The binder covers a surface of the TonB C-terminal domain-containing protein from Alcaligenaceae that is formed by a helical stretch, the loop after it and a strand near the end of the chain. The target sequence, which may be one domain of the protein, is: MIKTIATTTLLVAFLGINVAHADTDKNHEQLNQTILECAHAKLHFAYRQDNLKAHYEVLVDDKLQASDAQITHPSGEKAFDQAVIKALKDCPKYPEALRNSRFNGVFKYTR

The starting binder is a nanobody (VHH) with the sequence: DVQLVESGGGLVNPGGSLRLSCAASGRLSSNSWIGWFRQAPGKEREFVVAISRYGLILDAVSLEGRFTISRDNAKNTVYLQINSLRPEDTAVYYCASADLGPGLNLYSPDNYDYWGQGTLVTVSS

Here is the predicted structure of the unmutated complex.
């Protein structure tokens, strides 16, 4: 269940962007870091471009494995985008919070 | 052991730009990350951005777009470009290193093993 994130967090003052958004942002950042940790060892190399930013979506099944992974906004370097997809699919275990969920994240790289 | 030396701090006008450097020496592993933190007077250290030995970046969402990290592998140096400076950016900026591992939280200063001595950035108000 990786969905468009409801952006409200700690504080209802922010309709989709308030205190609930702040807590959601921190939680999302921690999940993104956990996925980055899993993928880190698999994204070794020198790409030709600086400041690559690949937006992705991963679907996580009931066994905490990636059932699908796609680039939702390409970085501008196809080799980087394909490496991101492979790293996401090769992650041996996703966080429990993502069971049967969809996660939208970003991989950022610079040469 | 790892040694980190920051440089490039100074006094700048609002709207200006500054580039900080973090020169690393010693034994960084393939799992090492170099991160930038800042500490404003009376506040706790705040995560800004970090980069891995392979160029992967982890940044703070609230600061995206004004803070750009880069590296020069030949010089074993990491740079922090700060644009559109505001008075609230006034802080001592630190670089730090951590080895990525199970349960490590790169956003937390407690997980960084080695620290530079800091470089002061002052944005006039």
């Amino acid at each position: 269940m990786i969905k468009t994130i409801a952006t409200t967090t700690l504080l209802v003052a922010f309709l989709g962007i308030n205190v609930a958004h702040a807590d959601t942002d921190k939680n999302h950042e921690q999940l993104n870091q956990t996925i980055l940790e899993c993928a880190h060892a698999k994204l070794h190399f020198a790409y030709r471009q600086d400041n690559l930013k690949a937006h992705y979506e991963v679907l996580v099944d009931d066994k905490l494995q990636a059932s699908d992974a796609q680039i939702t906004h390409p970085s501008g370097e196809k080799a980087f985008d394909q490496a991101v997809i492979k790293a996401l699919k090769d992650c041996p275990k996703y966080p429990e919070a993502l069971r049967n969920s969809r996660f939208n994240g970003v991989f950022k790289y610079t040469r | 052991d790892v040694q980190l030396v920051e440089s490039g701090g100074g006094l700048v006008n609002p709207g200006g730009s500054l580039r900080l450097s973090c020169a690393a020496s010693g034994r960084l592993s393939s799992n090492s990350w170099i991160g930038w933190f800042r500490q404003a007077p009376g506040k706790e250290r705040e995560f800004v951005v970090a980069i891995s030995r392979y160029g992967l970046i982890l940044d703070a969402v609230s600061l995206e777009g004004r803070f750009t990290i880069s590296r020069d592998n030949a010089k074993n140096t990491v740079y922090l470009q700060i644009n559109s400076l505001r008075p609230e950016d006034t802080a001592v900026y630190y670089c730090a290193s951590a080895d990525l591992g199970p349960g490590l939280n790169l956003y937390s200063p407690d997980n960084y093993d080695y620290w530079g001595q800091g470089t002061l950035v002052t944005v006039s108000s």

Numbering is sequential along each chain and follows no antibody scheme. At the start, the binder's CDR2 pairs with the target strand through backbone hydrogen bonds to Lys108 and Thr110, while all three CDRs meet the helical face between target Glu29 and His40. All structures are computed, and every effect on binding comes from a calculated assessment of the interface rather than a measurement.

## Trial 1: Tyr54Lys

Lysine replaces binder Tyr54, which rests against target His40 and His44. The variant is predicted to bind better than the starting design and becomes the current lead. Lys54 lies against target His40 and Phe45 and hydrogen-bonds to the His40 backbone. Binder Leu56 also reaches Phe45, although Trp33, Leu58 and Leu100 lose contacts with the helix. A flexible side chain ending in an amine probably suits the backbone carbonyls where the helix ends.

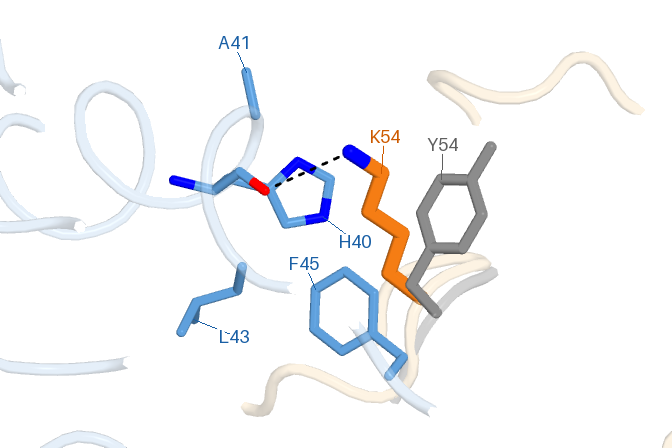
Tyr54Lys beside target His40, Leu43 and Phe45, with the old binder laid onto the new pose (old side chain gray, new one orange, target residues blue). Dashes in these pictures mark polar contacts in a single prediction; some don't hold up in repeat predictions, and the text doesn't count them.

## Trial 2: Arg53Ser and Leu104Val

Binder Arg53 has no stable contact with the target, and Leu104 hydrogen-bonds through its backbone to target Gln33. Replacing both is predicted to improve binding, and the pair is carried forward. Ser53 stays out of contact and Val104 keeps the bond, while binder Ile57 loses contact with target Tyr109 and binder Arg71 loses its bond to target Thr110. The contacts do not explain the gain.

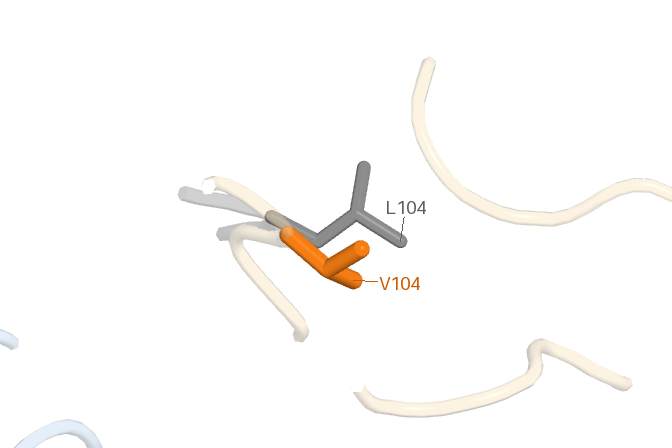
Leu104Val, with no target residue near enough to draw.

## Trial 3: Asp59Arg and Leu106Asn

Binder Asp59 forms a salt bridge with target Lys108, while Leu106 rests on target Gln33 and bonds to it through the backbone. The variant scores far below the current lead. It cannot be placed reliably on the target, so its contacts are unknown. Putting a positive charge beside Lys108 is a plausible cause, though the loss of leucine packing may also matter.

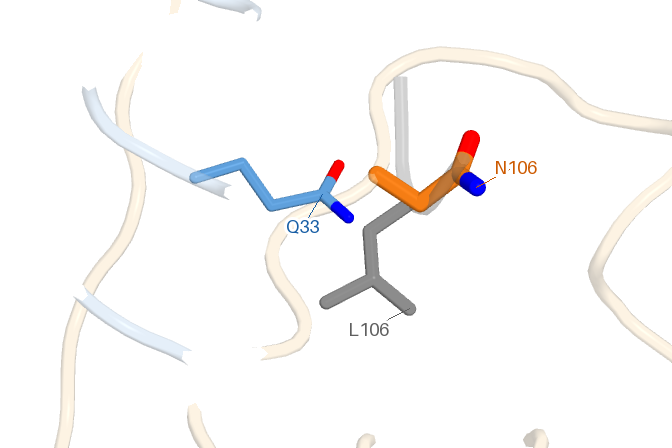
Leu106Asn near target Gln33, with the variant laid onto the earlier design's pose.

## Trial 4: Gly55Leu

Binder Gly55 shares a backbone hydrogen bond with target Thr110. With leucine here, the design is expected to be a much weaker binder. The bond survives, Leu55 touches target Tyr109, Thr110 and Arg111, and binder Leu58 regains target Leu36. These added contacts do not account for the loss. Glycine may permit a backbone conformation that a side chain would strain.

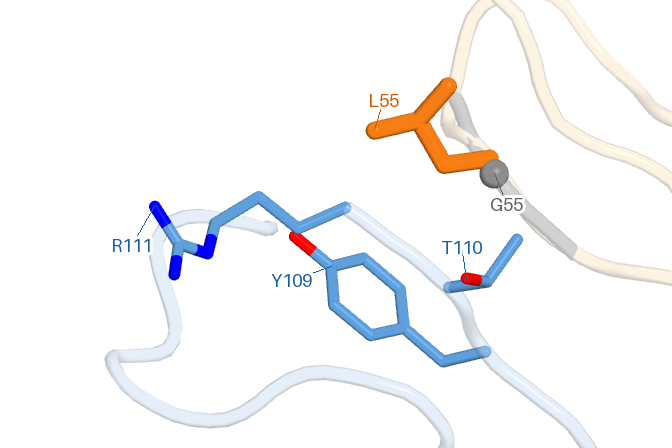
Gly55Leu beside target Tyr109, Thr110 and Arg111.

## Trial 5: Gly55Lys

The same glycine, paired with target Thr110, now becomes lysine. Predicted binding is far weaker than for the current lead. Lys55 keeps the backbone bond and touches the same residues as leucine. Since hydrophobic and charged side chains fare alike, the likely problem is added bulk or lost backbone freedom.

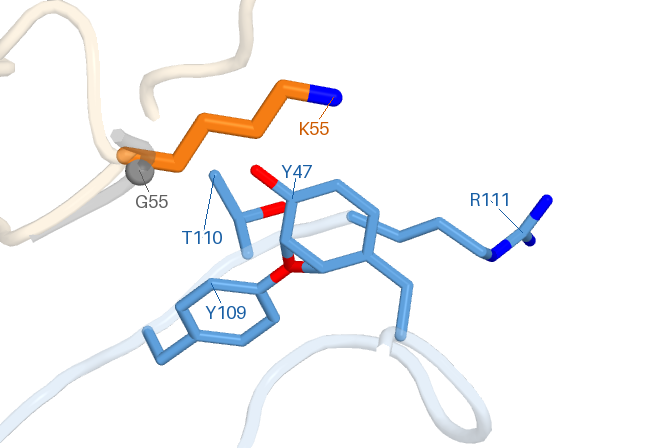
Gly55Lys with target Tyr47, Tyr109, Thr110 and Arg111.

## Trial 6: Leu58Tyr, Gly101Ala and Asn105Asp

Along the target helix, binder Leu58 lies against Gln33, Gly101 grazes Glu37, and Asn105 hydrogen-bonds to Gln30. Together, the replacements are predicted to impair binding severely, and no dependable model of the complex emerges. Tyrosine may crowd the helix, or aspartate may be repelled by its acidic residues, but the effects cannot be separated.

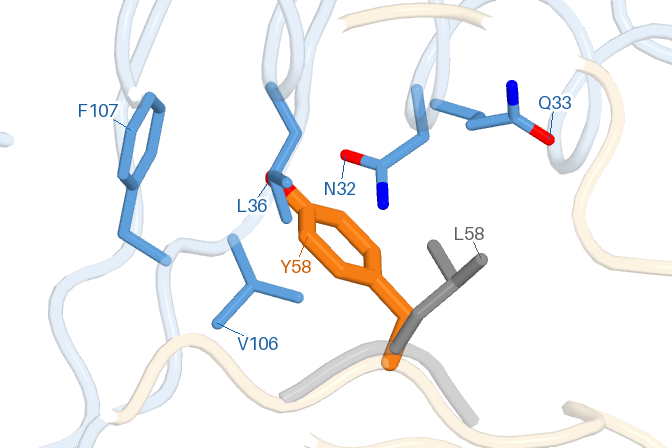
Leu58Tyr superimposed on the earlier design's pose, near target Asn32, Gln33, Leu36, Val106 and Phe107.

## Trial 7: Trp33His, Leu58Thr and Asn105Lys

Binder Trp33 touches target Leu36, while Leu58 meets target Gln33 and Asn105 bonds to target Gln30. This combination scores far below the current lead, and its position on the target is uncertain. As in trial 6, both Leu58 and Asn105 are replaced, suggesting that at least one helps seat the binder on the helix.

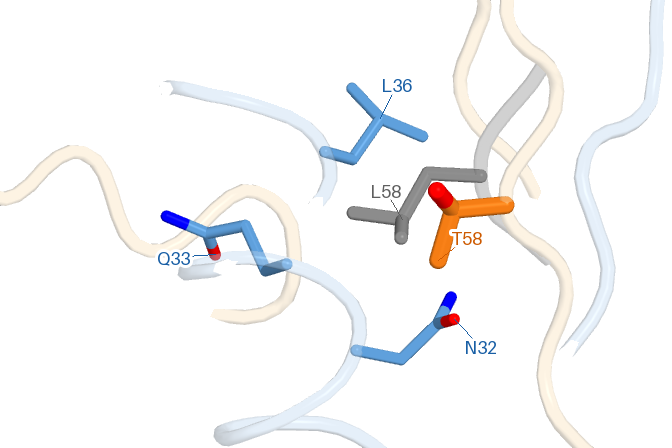
Leu58Thr laid onto the earlier design's pose, beside target Asn32, Gln33 and Leu36.

## Trial 8: Trp33Met and Tyr107Arg

Binder Trp33 contacts target Leu36, and Tyr107 lies across target Glu29 and Gln33, bonding to the Glu29 backbone. The variant is predicted to bind worse. Met33 has no lasting contact, and Arg107 keeps its interactions with Glu29 but leaves Gln33. Binder Lys54 trades contact with target Phe45 for a bond to the Leu43 backbone. Losing the aromatic ring at 107 may be the cost, although neither replacement is tested alone.

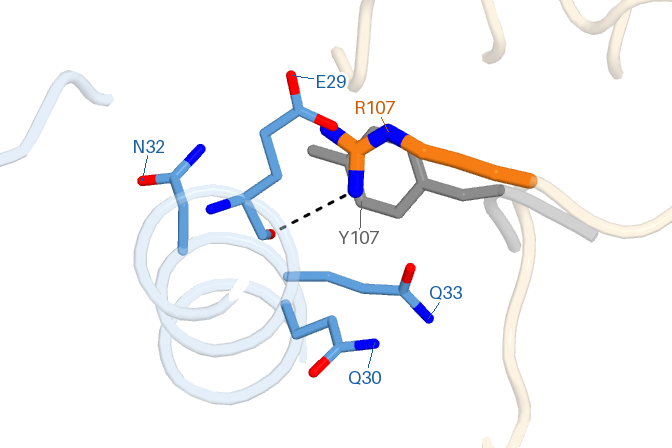
Tyr107Arg with target Glu29, Gln30, Asn32 and Gln33.

## Trial 9: Ser52His

Binder Ser52 touches target His40 and hydrogen-bonds to it. Histidine here is predicted to impair binding. His52 still touches His40, but the bond is gone. Binder Gly103 gains a backbone bond to target Glu37, while Leu100 loses contact with that residue and Lys54 with target Phe45. A small hydroxyl group probably fits beside His40 better than a second ring.

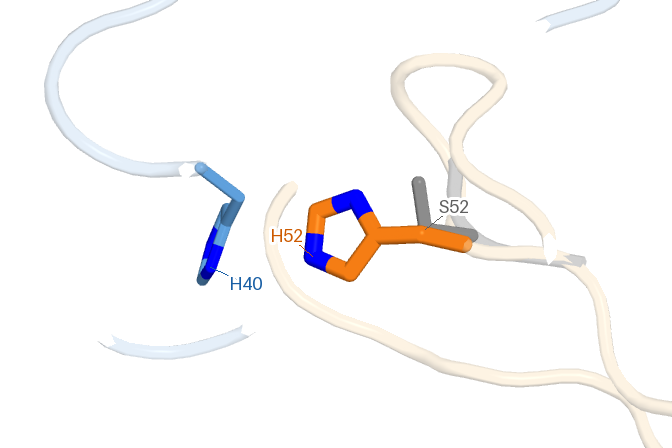
Ser52His next to target His40.

## Trial 10: Leu100Gly, Leu106Tyr and Tyr107His

In CDR3, Leu100 rests on target Glu37, Leu106 engages target Gln33, and Tyr107 spans target Glu29 and Gln33. The variant is expected to be a far weaker binder. Gly100 only brushes Glu37, Tyr106 moves from Gln33 to bond with Glu37, and His107 bonds to Gln33 instead of the Glu29 backbone. Binder Lys54 and Asp59 also lose packing. The new polar contacts apparently cannot make up for the original fit along the helix.

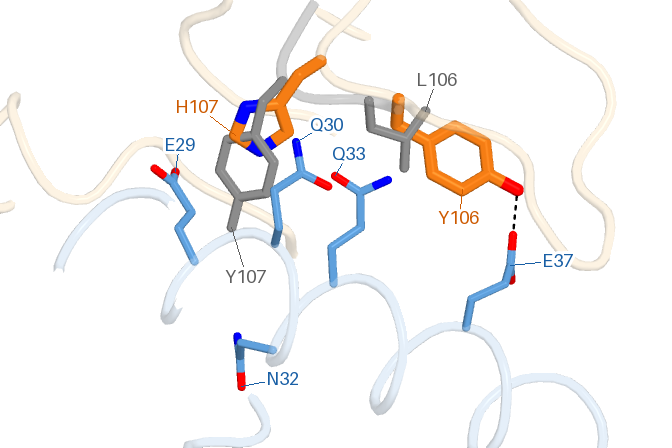
Tyr107His and Leu106Tyr with target Glu29, Gln30, Asn32, Gln33 and Glu37.

## Trial 11: Trp33Val

Valine replaces binder Trp33, which lies against target Leu36. The design is predicted to bind much more tightly and becomes the current lead. Val33 itself makes no stable contact. However, the backbone of binder Ser30 now bonds to target His40, and binder Leu56 reaches target Ala39 and Phe107, although Lys54, Leu56 and Leu58 give up some other packing.

Removing the bulky ring may let neighbouring residues settle against the target. Histidine and methionine are also smaller, but their other replacements may have masked a benefit, or valine's short, branched shape may matter.

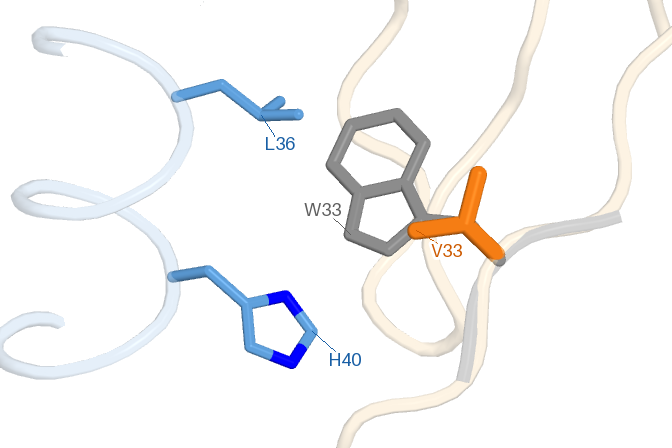
Trp33Val near target Leu36 and His40.

## Trial 12: Ser30Gln and Gly55Ser

Binder Ser30 and Gly55 bond through their backbones to target His40 and Thr110, respectively. The variant scores below the current lead. Both bonds persist, and Ser55 adds contact with target Tyr109 and another bond to the Thr110 backbone. The result fits the preference for glycine inferred from trials 4 and 5, though Gln30 may contribute.

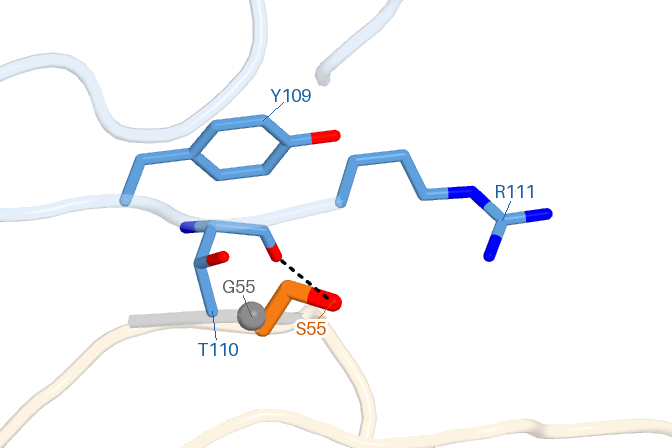
Gly55Ser beside target Tyr109, Thr110 and Arg111.

## Trial 13: Asp113Ala

Binder Asp113, in CDR3, has no lasting contact with the target. Alanine leaves predicted binding about the same, and the current lead stands. Ala113 is likewise out of contact, which probably explains the tolerance. Binder Arg71 gains a bond to the backbone of target Arg111 without evident benefit.

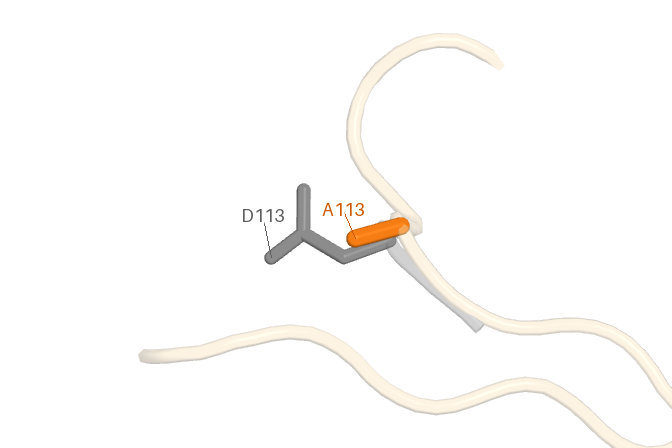
Asp113Ala, with no target residue close enough to show.

## Trial 14: Ser108Leu, Asp110Gly and Asp113Ala

None of these binder CDR3 residues consistently touches the target. The variant scores about level with the current lead and is not carried forward. The new residues also stay clear of the target, suggesting that charge and size matter little at these positions.

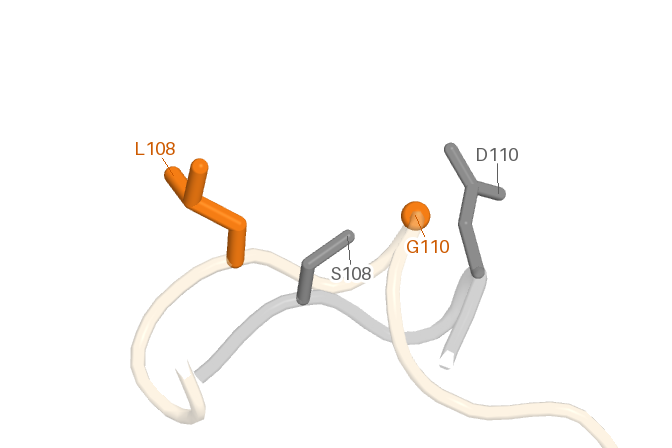
Ser108Leu and Asp110Gly, with no target residue in drawing range.

## Trial 15: Ile51Asn, Leu58Ile and Leu100Lys

In the current lead, Ile51 grazes target Thr110, Leu58 rests on target Asn32 and Leu36, and Leu100 meets target His40. The variant is predicted to bind far worse, and its placement is too uncertain to assign contacts. Asparagine may disturb the hydrophobic support of CDR2, while isoleucine or lysine may fit the helix poorly.

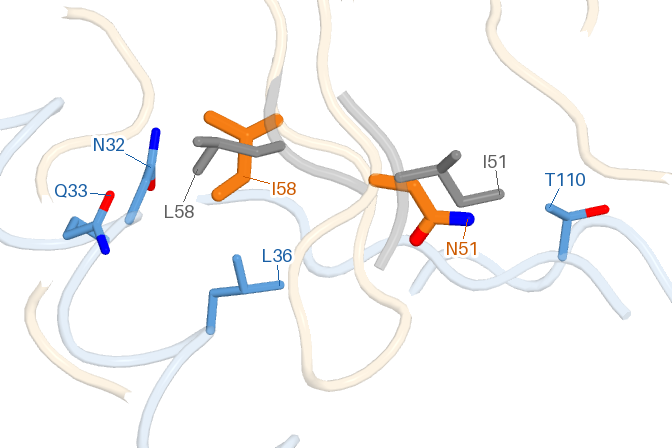
Leu58Ile and Ile51Asn laid onto the earlier design's pose, with target Asn32, Gln33, Leu36 and Thr110.

## Trial 16: Leu56Phe, Ala98Val and Asp113Ala

Binder Leu56 sits among target Leu36, Ala39, His40, Phe45, Phe107 and Tyr109, whereas Ala98 and Asp113 have no stable target contact. The variant is expected to be a stronger binder and becomes the current lead. Phe56 keeps leucine's neighbours and adds target Leu43, whose backbone now bonds to binder Lys54. Binder Ser52 and Ile57 gain packing, while Tyr107 loses a bond to target Asn32.

Phenylalanine plausibly fills this aromatic-rich pocket more fully. Val98 and Ala113 remain out of contact, and Asp113Ala alone is neutral, but an indirect effect of Val98 cannot be excluded.

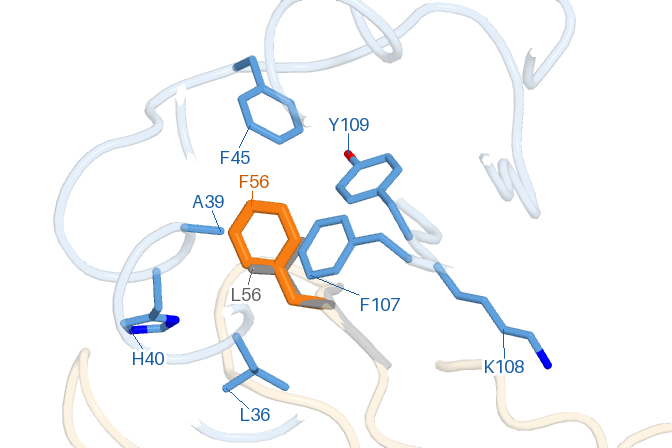
Leu56Phe among target Leu36, Ala39, His40, Phe45, Phe107, Lys108 and Tyr109.

## What the predictions favor

The best design comes from trial 16 and is predicted to bind far better than the start, with a confidently modelled interface. It carries Trp33Val, Arg53Ser, Tyr54Lys, Leu56Phe, Ala98Val, Leu104Val and Asp113Ala, giving the sequence: DVQLVESGGGLVNPGGSLRLSCAASGRLSSNSVIGWFRQAPGKEREFVVAISSKGFILDAVSLEGRFTISRDNAKNTVYLQINSLRPEDTAVYYCASVDLGPGVNLYSPDNYAYWGQGTLVTVSS

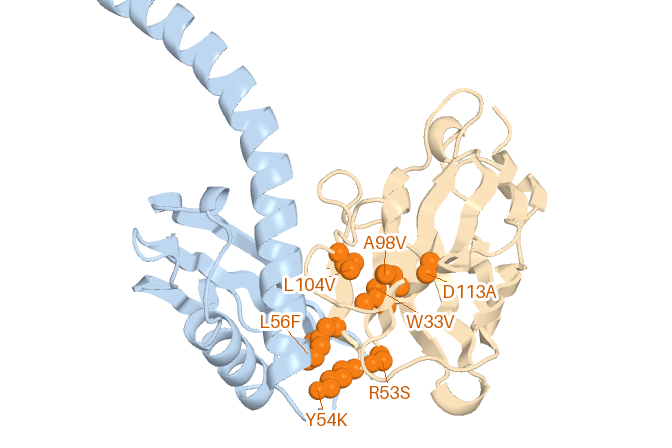
The final complex, with the target pale blue, the binder pale orange and side chains that differ from the start as orange spheres.

CDR2 carries much of the interface. The predictions favor a large hydrophobic residue at binder position 56, between the target's helix and strand, with Gly55 and Ile57 pairing with that strand and Asp59 facing target Lys108. Around target His40, they favor a small hydrogen-bonding residue at binder position 52, lysine over tyrosine at 54, and valine over tryptophan at 33. Along the helix, they support keeping binder Leu58, Leu100, Leu106 and Tyr107, together with the CDR3 backbone bonds to target Gln33, although this evidence comes from combined replacements.

Binder positions 108, 110 and 113 appear tolerant. The predictions disfavor a side chain at 55, even one that adds contacts, and a ring at 52. Less certainly, they also disfavor a positive charge at 59 and polar replacements for the leucines that face the helix.